Target, UPF0102 protein SLNWT_1632 from Streptomyces: MTTHYSTPHAPGAARRASAANRWPTGTARRHLGSYGEDLAAQYLKESGMTILERNWRSGRTGEIDIIARDGDALVICEVKTRSAHGFQHPMAAVTPAKAQRLRQLTELWLHGNGGPPPGGVRIDLIGVCVGRNLAPVIEHAKGAA

Starting minibinder: MRELFRILREDEGYSPRFARALINKLFVIEEELSSEGLTHEEFRRAAAERLLRAARRAGVPVDREQAERIVSSYMRAIQEEQ

Predicted complex (target, then binder):
């Protein structure tokens, strides 16, 4: 179905492009997120860690982006990705609500995977910014929650 | 995006570094254009022009026909479900 495009200069005019003809932008955001997770996983491997899980889900409780092992420690990674468009804000902290959900998910994962490791568990935040330089800019906040 | 990376590496012949740079810039271009309400064809044209300029500034060799192919491949990748 084709609709007329309505512009700000003609608020009574009923001219709109059809929804099928518009380039959607919401799907791109999901792809940016998953792309950033791929970059984060590669960064963690290059840092000497072992990736144990990607996008691990437990029922309706939620999802952990990356579960990794750093020596004797289990590392729960939350990944936040952005492009280098406009003004860049510092990487946001993990909110208390998100940290609590990640701890709940971690307990569920540990129950099925042999319990707490000798080095304990930490939650890390990985910020990925793409497009500023040839390489992505990665900010790794260990123990951020 | 893994398939786009493969296309850039294998079909267009870019190094991993350059292929990643092009993908990274496409995400910036997507955000730059996101508020303009573009049609598919308007987006393709605007994004190809921006990619060509951005790649030249970054020293990544791209000609106009490549830029158009790369943007078309990006658009297909964005519309595919994961």
């Amino acid at each position: 179905m084709t609709t007329h495009y309505s512009t700000p200069h003609a608020p009574g005019a009923a001219r709109r492009a059809s929804a099928a003809n518009r380039w959607p932008t919401g799907t791109a955001r999901r792809h940016l997120g998953s792309y950033g997770e791929d970059l984060a996983a590669q960064y963690l491997k290059e840092s000497g860690m072992t990736i144990l899980e990607r996008n691990w889900r437990s029922g309706r409780t939620g999802e952990i982006d990356i579960i990794a092992r750093d020596g004797d420690a289990l590392v729960i990674c939350e990944v936040k990705t952005r492009s280098a468009h406009g003004f860049q804000h510092p990487m946001a902290a993990v909110t208390p609500a998100k940290a609590q959900r990640l701890r709940q998910l971690t307990e569920l994962w540990l129950h099925g995977n042999g319990g707490p490791p000798p080095g304990g568990v930490r939650i890390d935040l990985i910020g990925v910014c793409v497009g500023r330089n040839l390489a992505p800019v990665i900010e790794h906040a260990k123990g951020a929650a | 995006m893994r398939e786009l990376f493969r296309i850039l590496r294998e079909d267009e012949g870019y190094s991993p570094r350059f292929a990643r740079a092009l993908i990274n810039k496409l995400f910036v271009i997507e955000e730059e254009l996101s508020s303009e309400g573009l049609t598919h064809e308007e987006f393709r044209r605007a994004a190809a022009e921006r990619l060509l300029r951005a790649a030249r500034r970054a020293g990544v060799p791209v000609d106009r026909e490549q830029a158009e192919r790369i943007v078309s491949s990006y658009m297909r990748a964005i519309q595919e479900e994961q």

The structures and binding effects described here may be plausible, but all are computed and none is measured.

## Design 1: position 40

Is asparagine in place of the binder's His40 expected to increase affinity for the target?

Prediction: Yes, an increase is expected. At the start of helix 3, both residues make a backbone-to-backbone hydrogen bond with target Asn21 and rest against target Trp23. Asparagine's small amide adds hydrogen bonds to the backbone of both, which probably outweighs the packing lost by binder Ser34 and Thr39. This design becomes the running best.

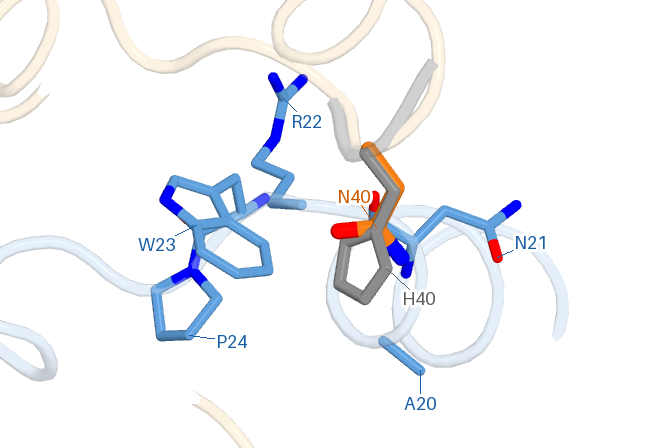
Asparagine (orange) in place of binder His40 (gray), with target Asn21, Trp23 and their neighbors in blue. The close-ups each come from a single predicted structure, whose polar contacts are dashed; the discussion ignores those that don't recur across predictions.

## Design 2: position 40

Does glutamate in place of the binder's Asn40 strengthen its modelled hold on the target?

Prediction: No, modelled binding gets weaker. Glutamate still touches target Trp23, but the position's hydrogen bonds to the target disappear. Its longer, charged side chain cannot donate hydrogen bonds as an amide does, which may explain the loss. Asn40 stays.

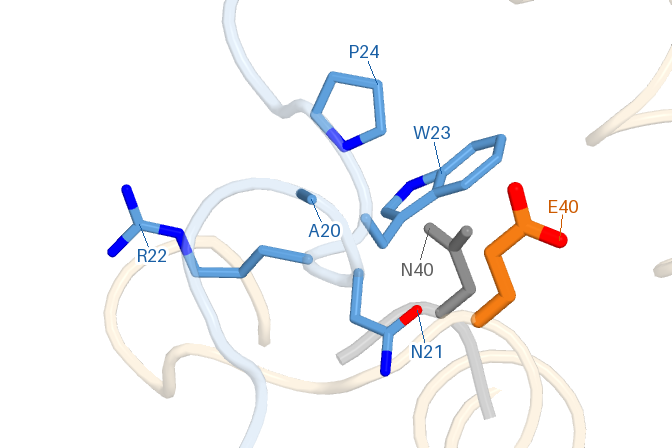
Glutamate in place of binder Asn40, beside target Ala20 through Pro24.

## Design 3: position 81

Suppose the binder has phenylalanine in place of Glu81. Is it predicted to bind more poorly?

Prediction: Yes, far poorer binding is predicted. Glu81, in the binder's tail, only grazes target Arg30, and the variant cannot be placed reliably on the target. A lost charge attraction may contribute, but so faint a contact hardly explains the size of the drop. Glu81 stays.

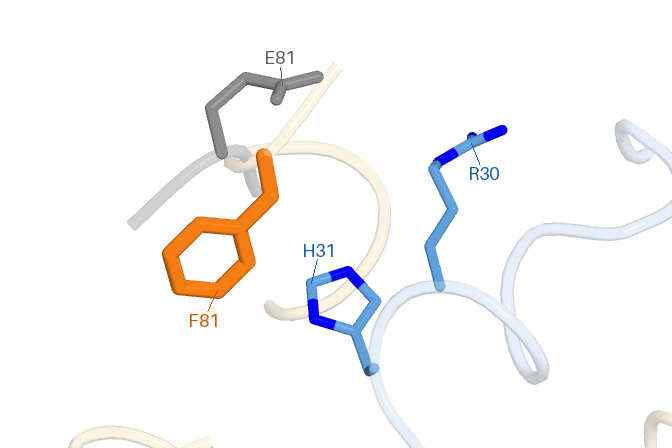
Phenylalanine in place of binder Glu81, near target Arg30 and His31.

## Design 4: positions 17 and 80

With leucine in place of Arg17 and isoleucine in place of Glu80, does the binder retain less predicted affinity than the running best?

Prediction: Yes, it is expected to retain much less. Binder Arg17, in helix 2, brushes target Leu134, while binder Glu80, in helix 4, brushes target Arg30 and His31. With both charges replaced by hydrophobic groups, no dependable bound arrangement emerges. Neither edit can be blamed alone, and both are dropped.

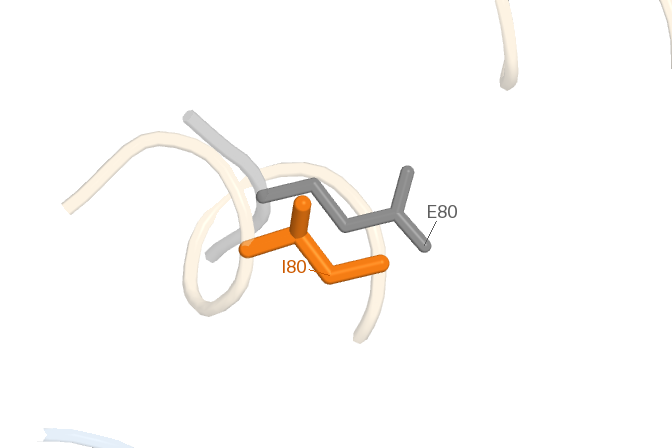
Isoleucine in place of binder Glu80, with no target residue near enough to draw.

## Design 5: position 31

Is alanine in place of the binder's Glu31 expected to raise affinity?

Prediction: No; a large decrease is expected. From helix 2, Glu31 hydrogen-bonds to target Ser83 and lies against target His85. Alanine has neither the reach nor the acceptor atoms, a likely reason the variant finds no convincing fit. Glu31 stays.

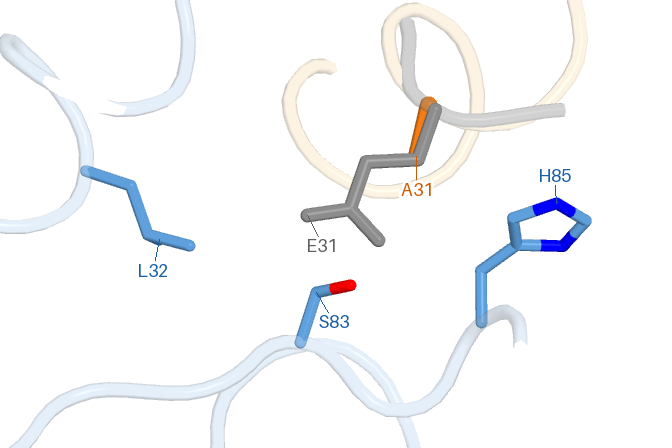
Alanine in place of binder Glu31, with target Leu32, Ser83 and His85.

## Design 6: position 17

Does tyrosine in place of the binder's Arg17 strengthen its predicted grip?

Prediction: No, predicted binding gets much weaker. A rigid aromatic ring replaces a flexible, charged chain, and the binder's placement becomes uncertain. Arginine's marginal contact with target Leu134 does not explain this sensitivity. Arg17 stays.

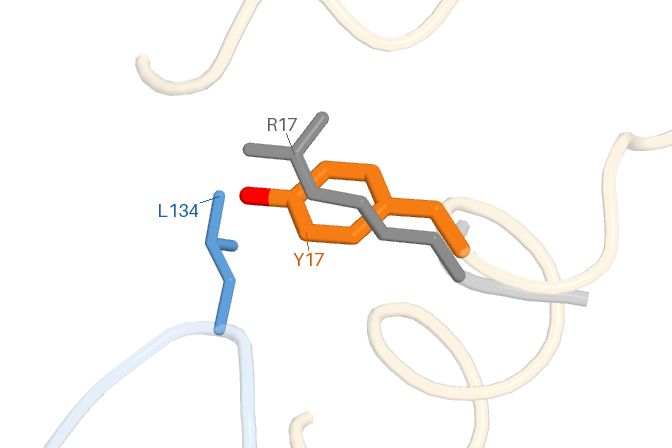
Tyrosine in place of binder Arg17, near target Leu134.

## Design 7: position 78

Suppose the binder carries arginine in place of Ile78. Is poorer binding expected?

Prediction: Yes, a far poorer binder is expected. Ile78, in helix 4, nestles among target Trp23, Thr27, Ala28 and His31, and its backbone hydrogen-bonds to that histidine. The variant has no reliable docked position, probably because a long, charged side chain suits this largely nonpolar niche badly. Ile78 stays.

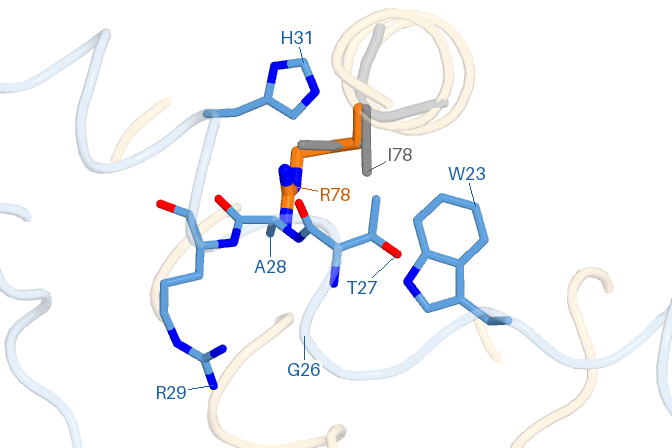
Arginine in place of binder Ile78, laid onto the earlier pose near target Trp23, Thr27, Ala28 and His31.

## Design 8: position 75

Does the binder with glutamine in place of Met75 retain less computed affinity than the running best?

Prediction: Yes, its computed affinity is lower. Either side chain reaches from helix 4 to target Trp23, and the variant even adds contact between binder Met1 and target His31. Methionine's nonpolar, sulfur-containing chain probably suits the indole ring better than a polar amide does. Met75 stays.

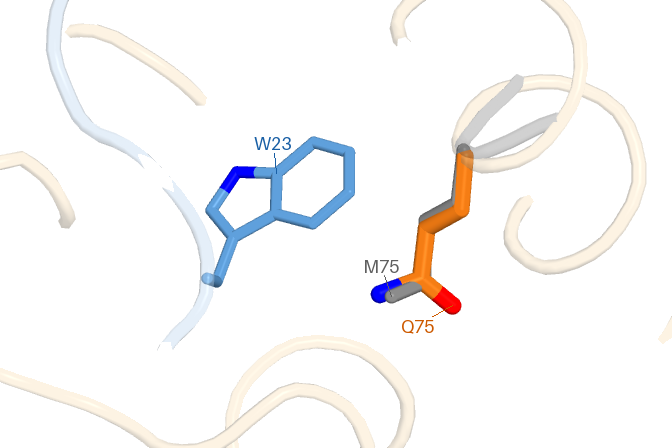
Glutamine in place of binder Met75, beside target Trp23.

## Design 9: position 40

Is tryptophan in place of the binder's Asn40 expected to increase affinity?

Prediction: No; a steep decrease is expected. Tryptophan spreads across target Asn21 through Pro24, keeps the backbone pairing and hydrogen-bonds to the backbone of target Arg22. However, asparagine's side-chain bonds to the target backbone at Asn21 and Trp23 are gone. Histidine and glutamate lack them too, suggesting that these bonds matter more than broad contact. Asn40 stays.

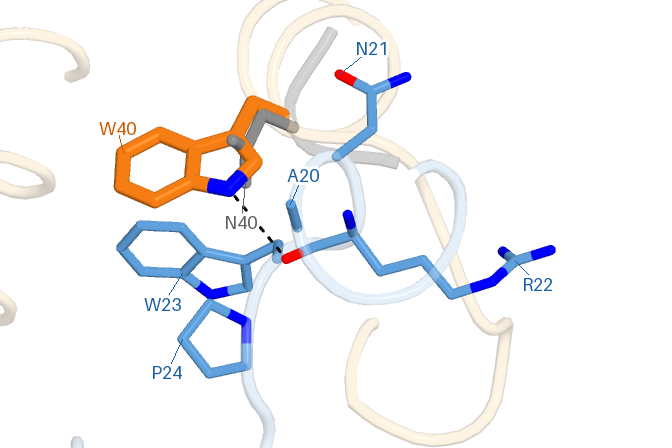
Tryptophan in place of binder Asn40, alongside target Ala20 through Pro24.

## Design 10: position 32

Does methionine in place of the binder's Glu32 tighten its modelled hold?

Prediction: No, modelled binding weakens sharply. Glu32, in helix 2, leans on target His85, whereas the variant yields no trustworthy complex. A carboxylate may complement histidine's polar, sometimes positive ring in a way methionine cannot. Glu32 stays.

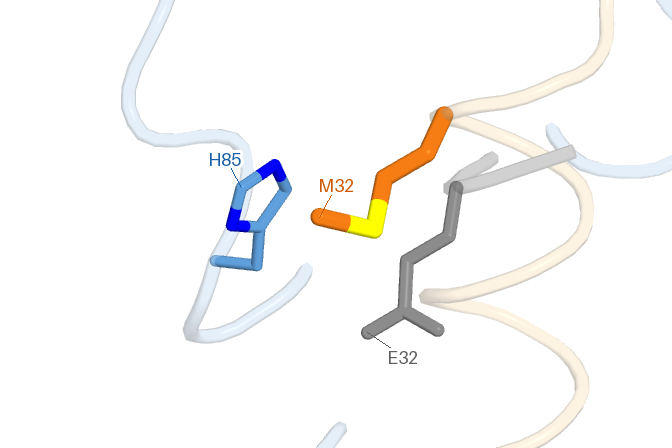
Methionine in place of binder Glu32, next to target His85.

## Design 11: position 30

Suppose isoleucine stands in place of the binder's Glu30. Is a poorer binder predicted?

Prediction: Yes, a much poorer one is predicted. Glu30, in helix 2, hydrogen-bonds to target Trp23 and sits against both it and target Ala28. Isoleucine's side chain cannot accept a bond from the indole NH, which may be why the variant has no clear binding position. Glu30 stays.

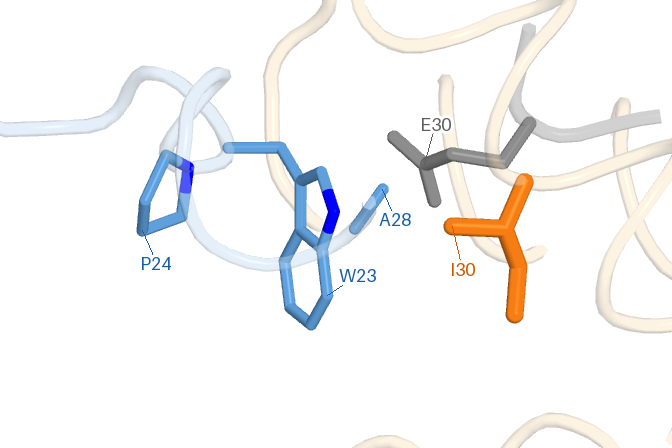
Isoleucine in place of binder Glu30, with target Trp23, Pro24 and Ala28.

## Design 12: position 25

With asparagine in place of Lys25, does the binder retain less predicted affinity than the running best?

Prediction: No, predicted affinity is about the same. From helix 2, lysine hydrogen-bonds to the backbone of target Gly131; asparagine instead touches target Arg132 and bonds to its backbone. One bond seems to substitute for the other. New contacts from binder Arg17 and Phe18 to target Leu134, and from binder Val28 to target Arg132, bring no evident net gain. Lys25 stays.

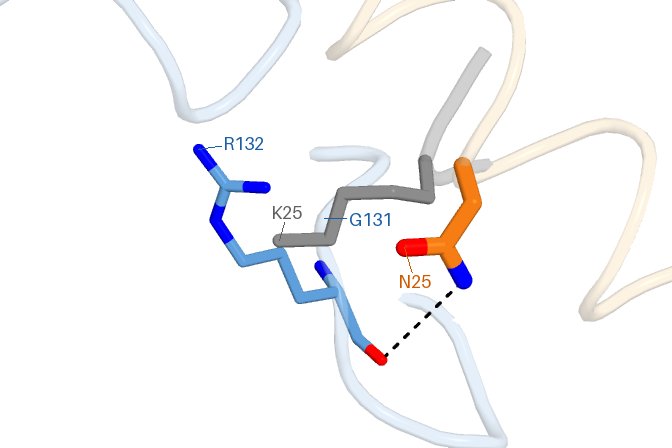
Asparagine in place of binder Lys25, beside target Gly131 and Arg132.

## Design 13: position 78

Is valine in place of the binder's Ile78 expected to improve affinity?

Prediction: No; a large fall is expected. Valine, one carbon smaller, still meets target Trp23, Thr27 and His31, but contact with target Ala28 and the backbone hydrogen bond to His31 are lost. New packing by binder Met1 and Val28 does not compensate. Taken with the arginine result, this suggests the niche needs a close fit as well as a hydrophobic one. Ile78 stays.

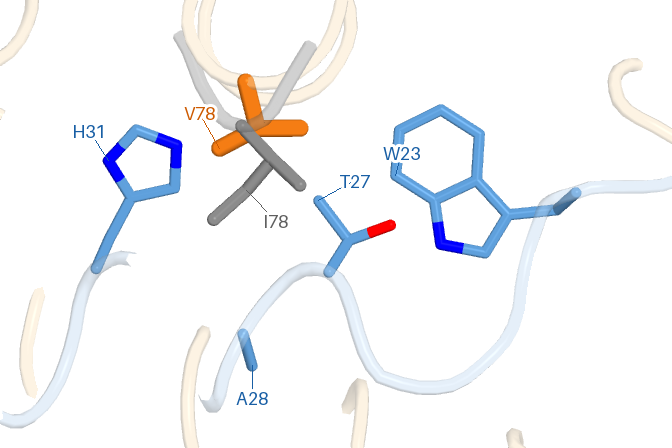
Valine in place of binder Ile78, among target Trp23, Thr27, Ala28 and His31.

## Design 14: position 82

Does alanine in place of the binder's Gln82 strengthen its computed hold on the target?

Prediction: Yes, computed binding strengthens. Glutamine, at the binder's C terminus, makes no lasting contact, while alanine settles against target Arg30 and His31. The small methyl group may let the tail approach this target helix more closely. Ala82 joins Asn40 in the running best.

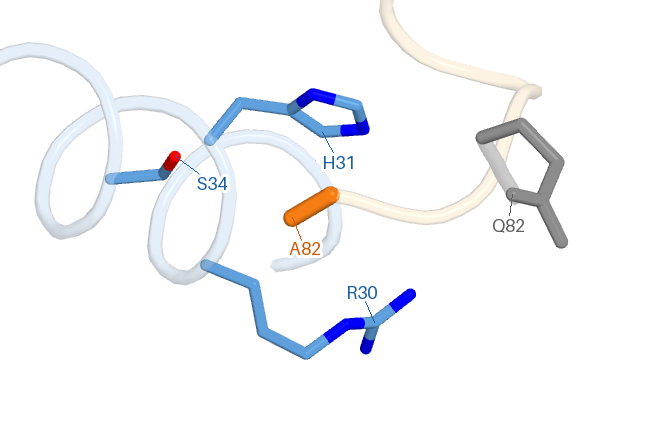
Alanine in place of binder Gln82, with the old binder laid onto the new pose near target Arg30, His31 and Ser34.

## Design 15: positions 21 and 77

Suppose the binder has glycine in place of Ala21 and isoleucine in place of Ala77. Is it expected to bind more poorly?

Prediction: No, better binding is expected. Binder position 21, in helix 2, gives up most of its contact with target Leu134, while binder Phe18, Ala58 and Val60 gather against that leucine. Removing the methyl may make room for this hydrophobic cluster. Binder position 77, in helix 4, only skims target His31 before and after. Neither edit is tested alone, so neither can take the credit, and both enter the running best.

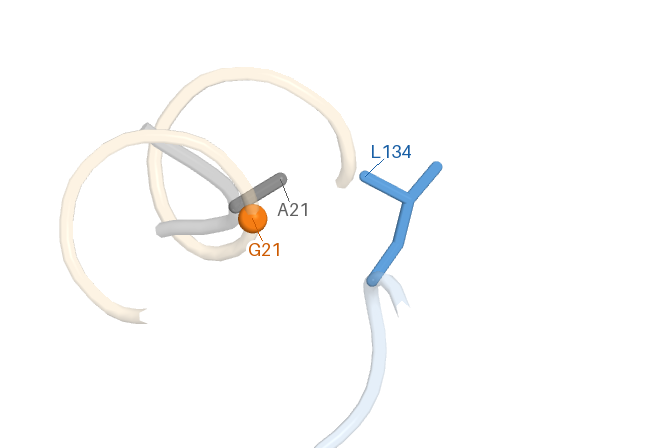
Glycine in place of binder Ala21, beside target Leu134.

## Design 16: positions 75 and 77

With glutamine in place of Met75 and leucine in place of Ile77, does the binder retain less modelled affinity than the running best?

Prediction: Yes, modelled affinity is far lower. Glutamine still meets target Trp23, leucine stays at the fringe of target His31, and binder Lys25 gains packing with target Gly131. Glutamine alone is unfavorable in design 8, so it probably contributes, but the contacts do not explain the larger drop. Neither edit is kept.

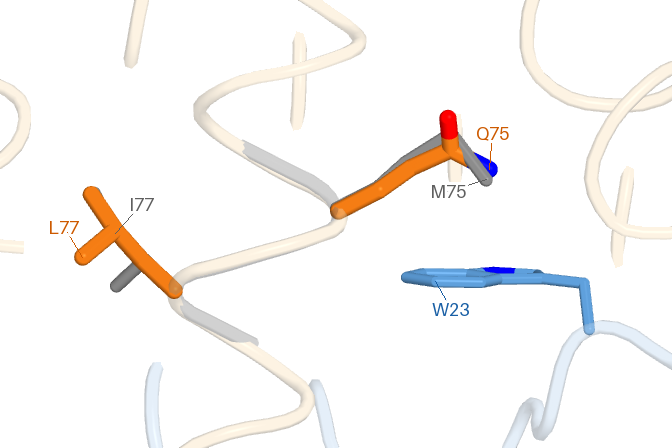
Glutamine and leucine in place of binder Met75 and Ile77, with the old binder laid onto the new pose near target Trp23.

## Design 17: position 79

Is valine in place of the binder's Gln79 expected to increase affinity?

Prediction: No; a large decrease is expected. Both residues touch target Trp23, so the contacts offer no explanation. Valine branches close to the backbone and may unsettle this end of helix 4. Gln79 stays.

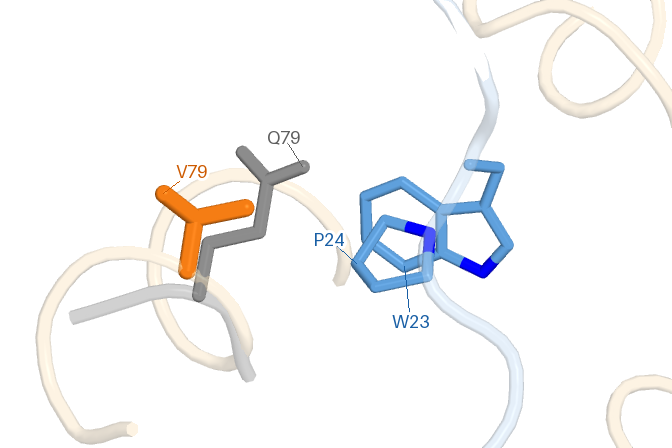
Valine in place of binder Gln79, near target Trp23 and Pro24.

## Design 18: position 79

Does leucine in place of the binder's Gln79 strengthen its predicted hold?

Prediction: No, predicted binding gets weaker. Leucine keeps contact with target Trp23 and reaches target Pro24, and the backbone of binder Glu81 gains a hydrogen bond to target Arg30. These gains leave the loss unexplained. The position may prefer a polar side chain, with leucine costing less than valine because it suits a helix better. Gln79 stays.

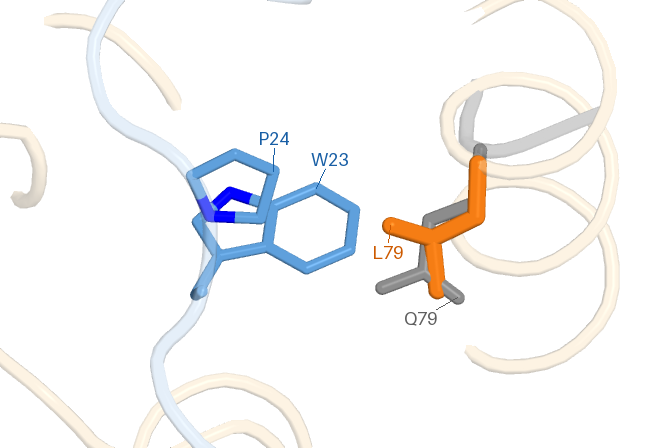
Leucine in place of binder Gln79, near target Trp23 and Pro24.

## The overall best

Design 15 is the overall best and is predicted to bind far better than the starting binder. It carries glycine in place of Ala21, asparagine in place of His40, isoleucine in place of Ala77 and alanine in place of Gln82.

Its sequence: MRELFRILREDEGYSPRFARGLINKLFVIEEELSSEGLTNEEFRRAAAERLLRAARRAGVPVDREQAERIVSSYMRIIQEEA

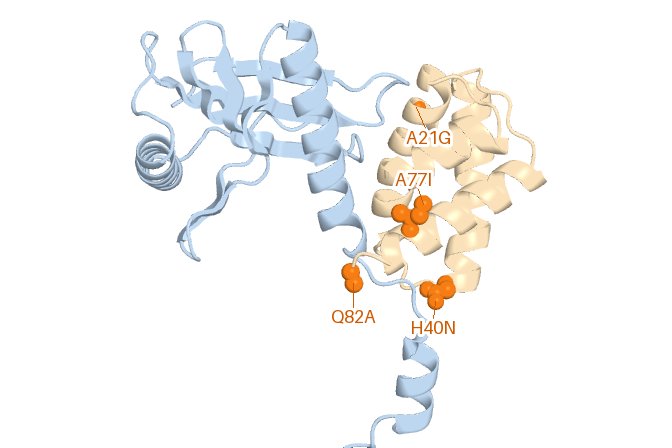
The whole final complex, with the target pale blue, the binder pale orange and the side chains that differ from the start as orange spheres.

## What this target wants

The predictions favor a binder that surrounds target Trp23 with both packing and hydrogen bonds. On the binder, that means a closely fitting isoleucine at 78, nonpolar methionine at 75, glutamine at 79, an acceptor such as glutamate at 30, and a small amide at 40 that bonds to the target's loop backbone.

They also favor keeping binder Glu31 and Glu32 by target His85, with Glu31 bonded to target Ser83. A small residue suits binder position 82, although its contacts do not persist in the final complex. Binder Gly21 and Ile77 are favored as a pair, accompanied by broader hydrophobic packing around target Leu134, while binder position 25 accepts either lysine or asparagine as a donor. Binder Met1, Ile23, Asn24 and Phe27 surround target Tyr35, and binder Arg2 forms a salt bridge with target Asp38, but no edit tests these positions.

The predictions disfavor nonpolar replacements for the binder's glutamates at 30, 31 and 32, a charged or shorter side chain at 78, bulk or negative charge at 40, a polar amide at 75, and branched hydrophobic residues at 79. They also disfavor aromatic replacements for binder Arg17 and Glu81, so a faint contact does not mean a position is free to change.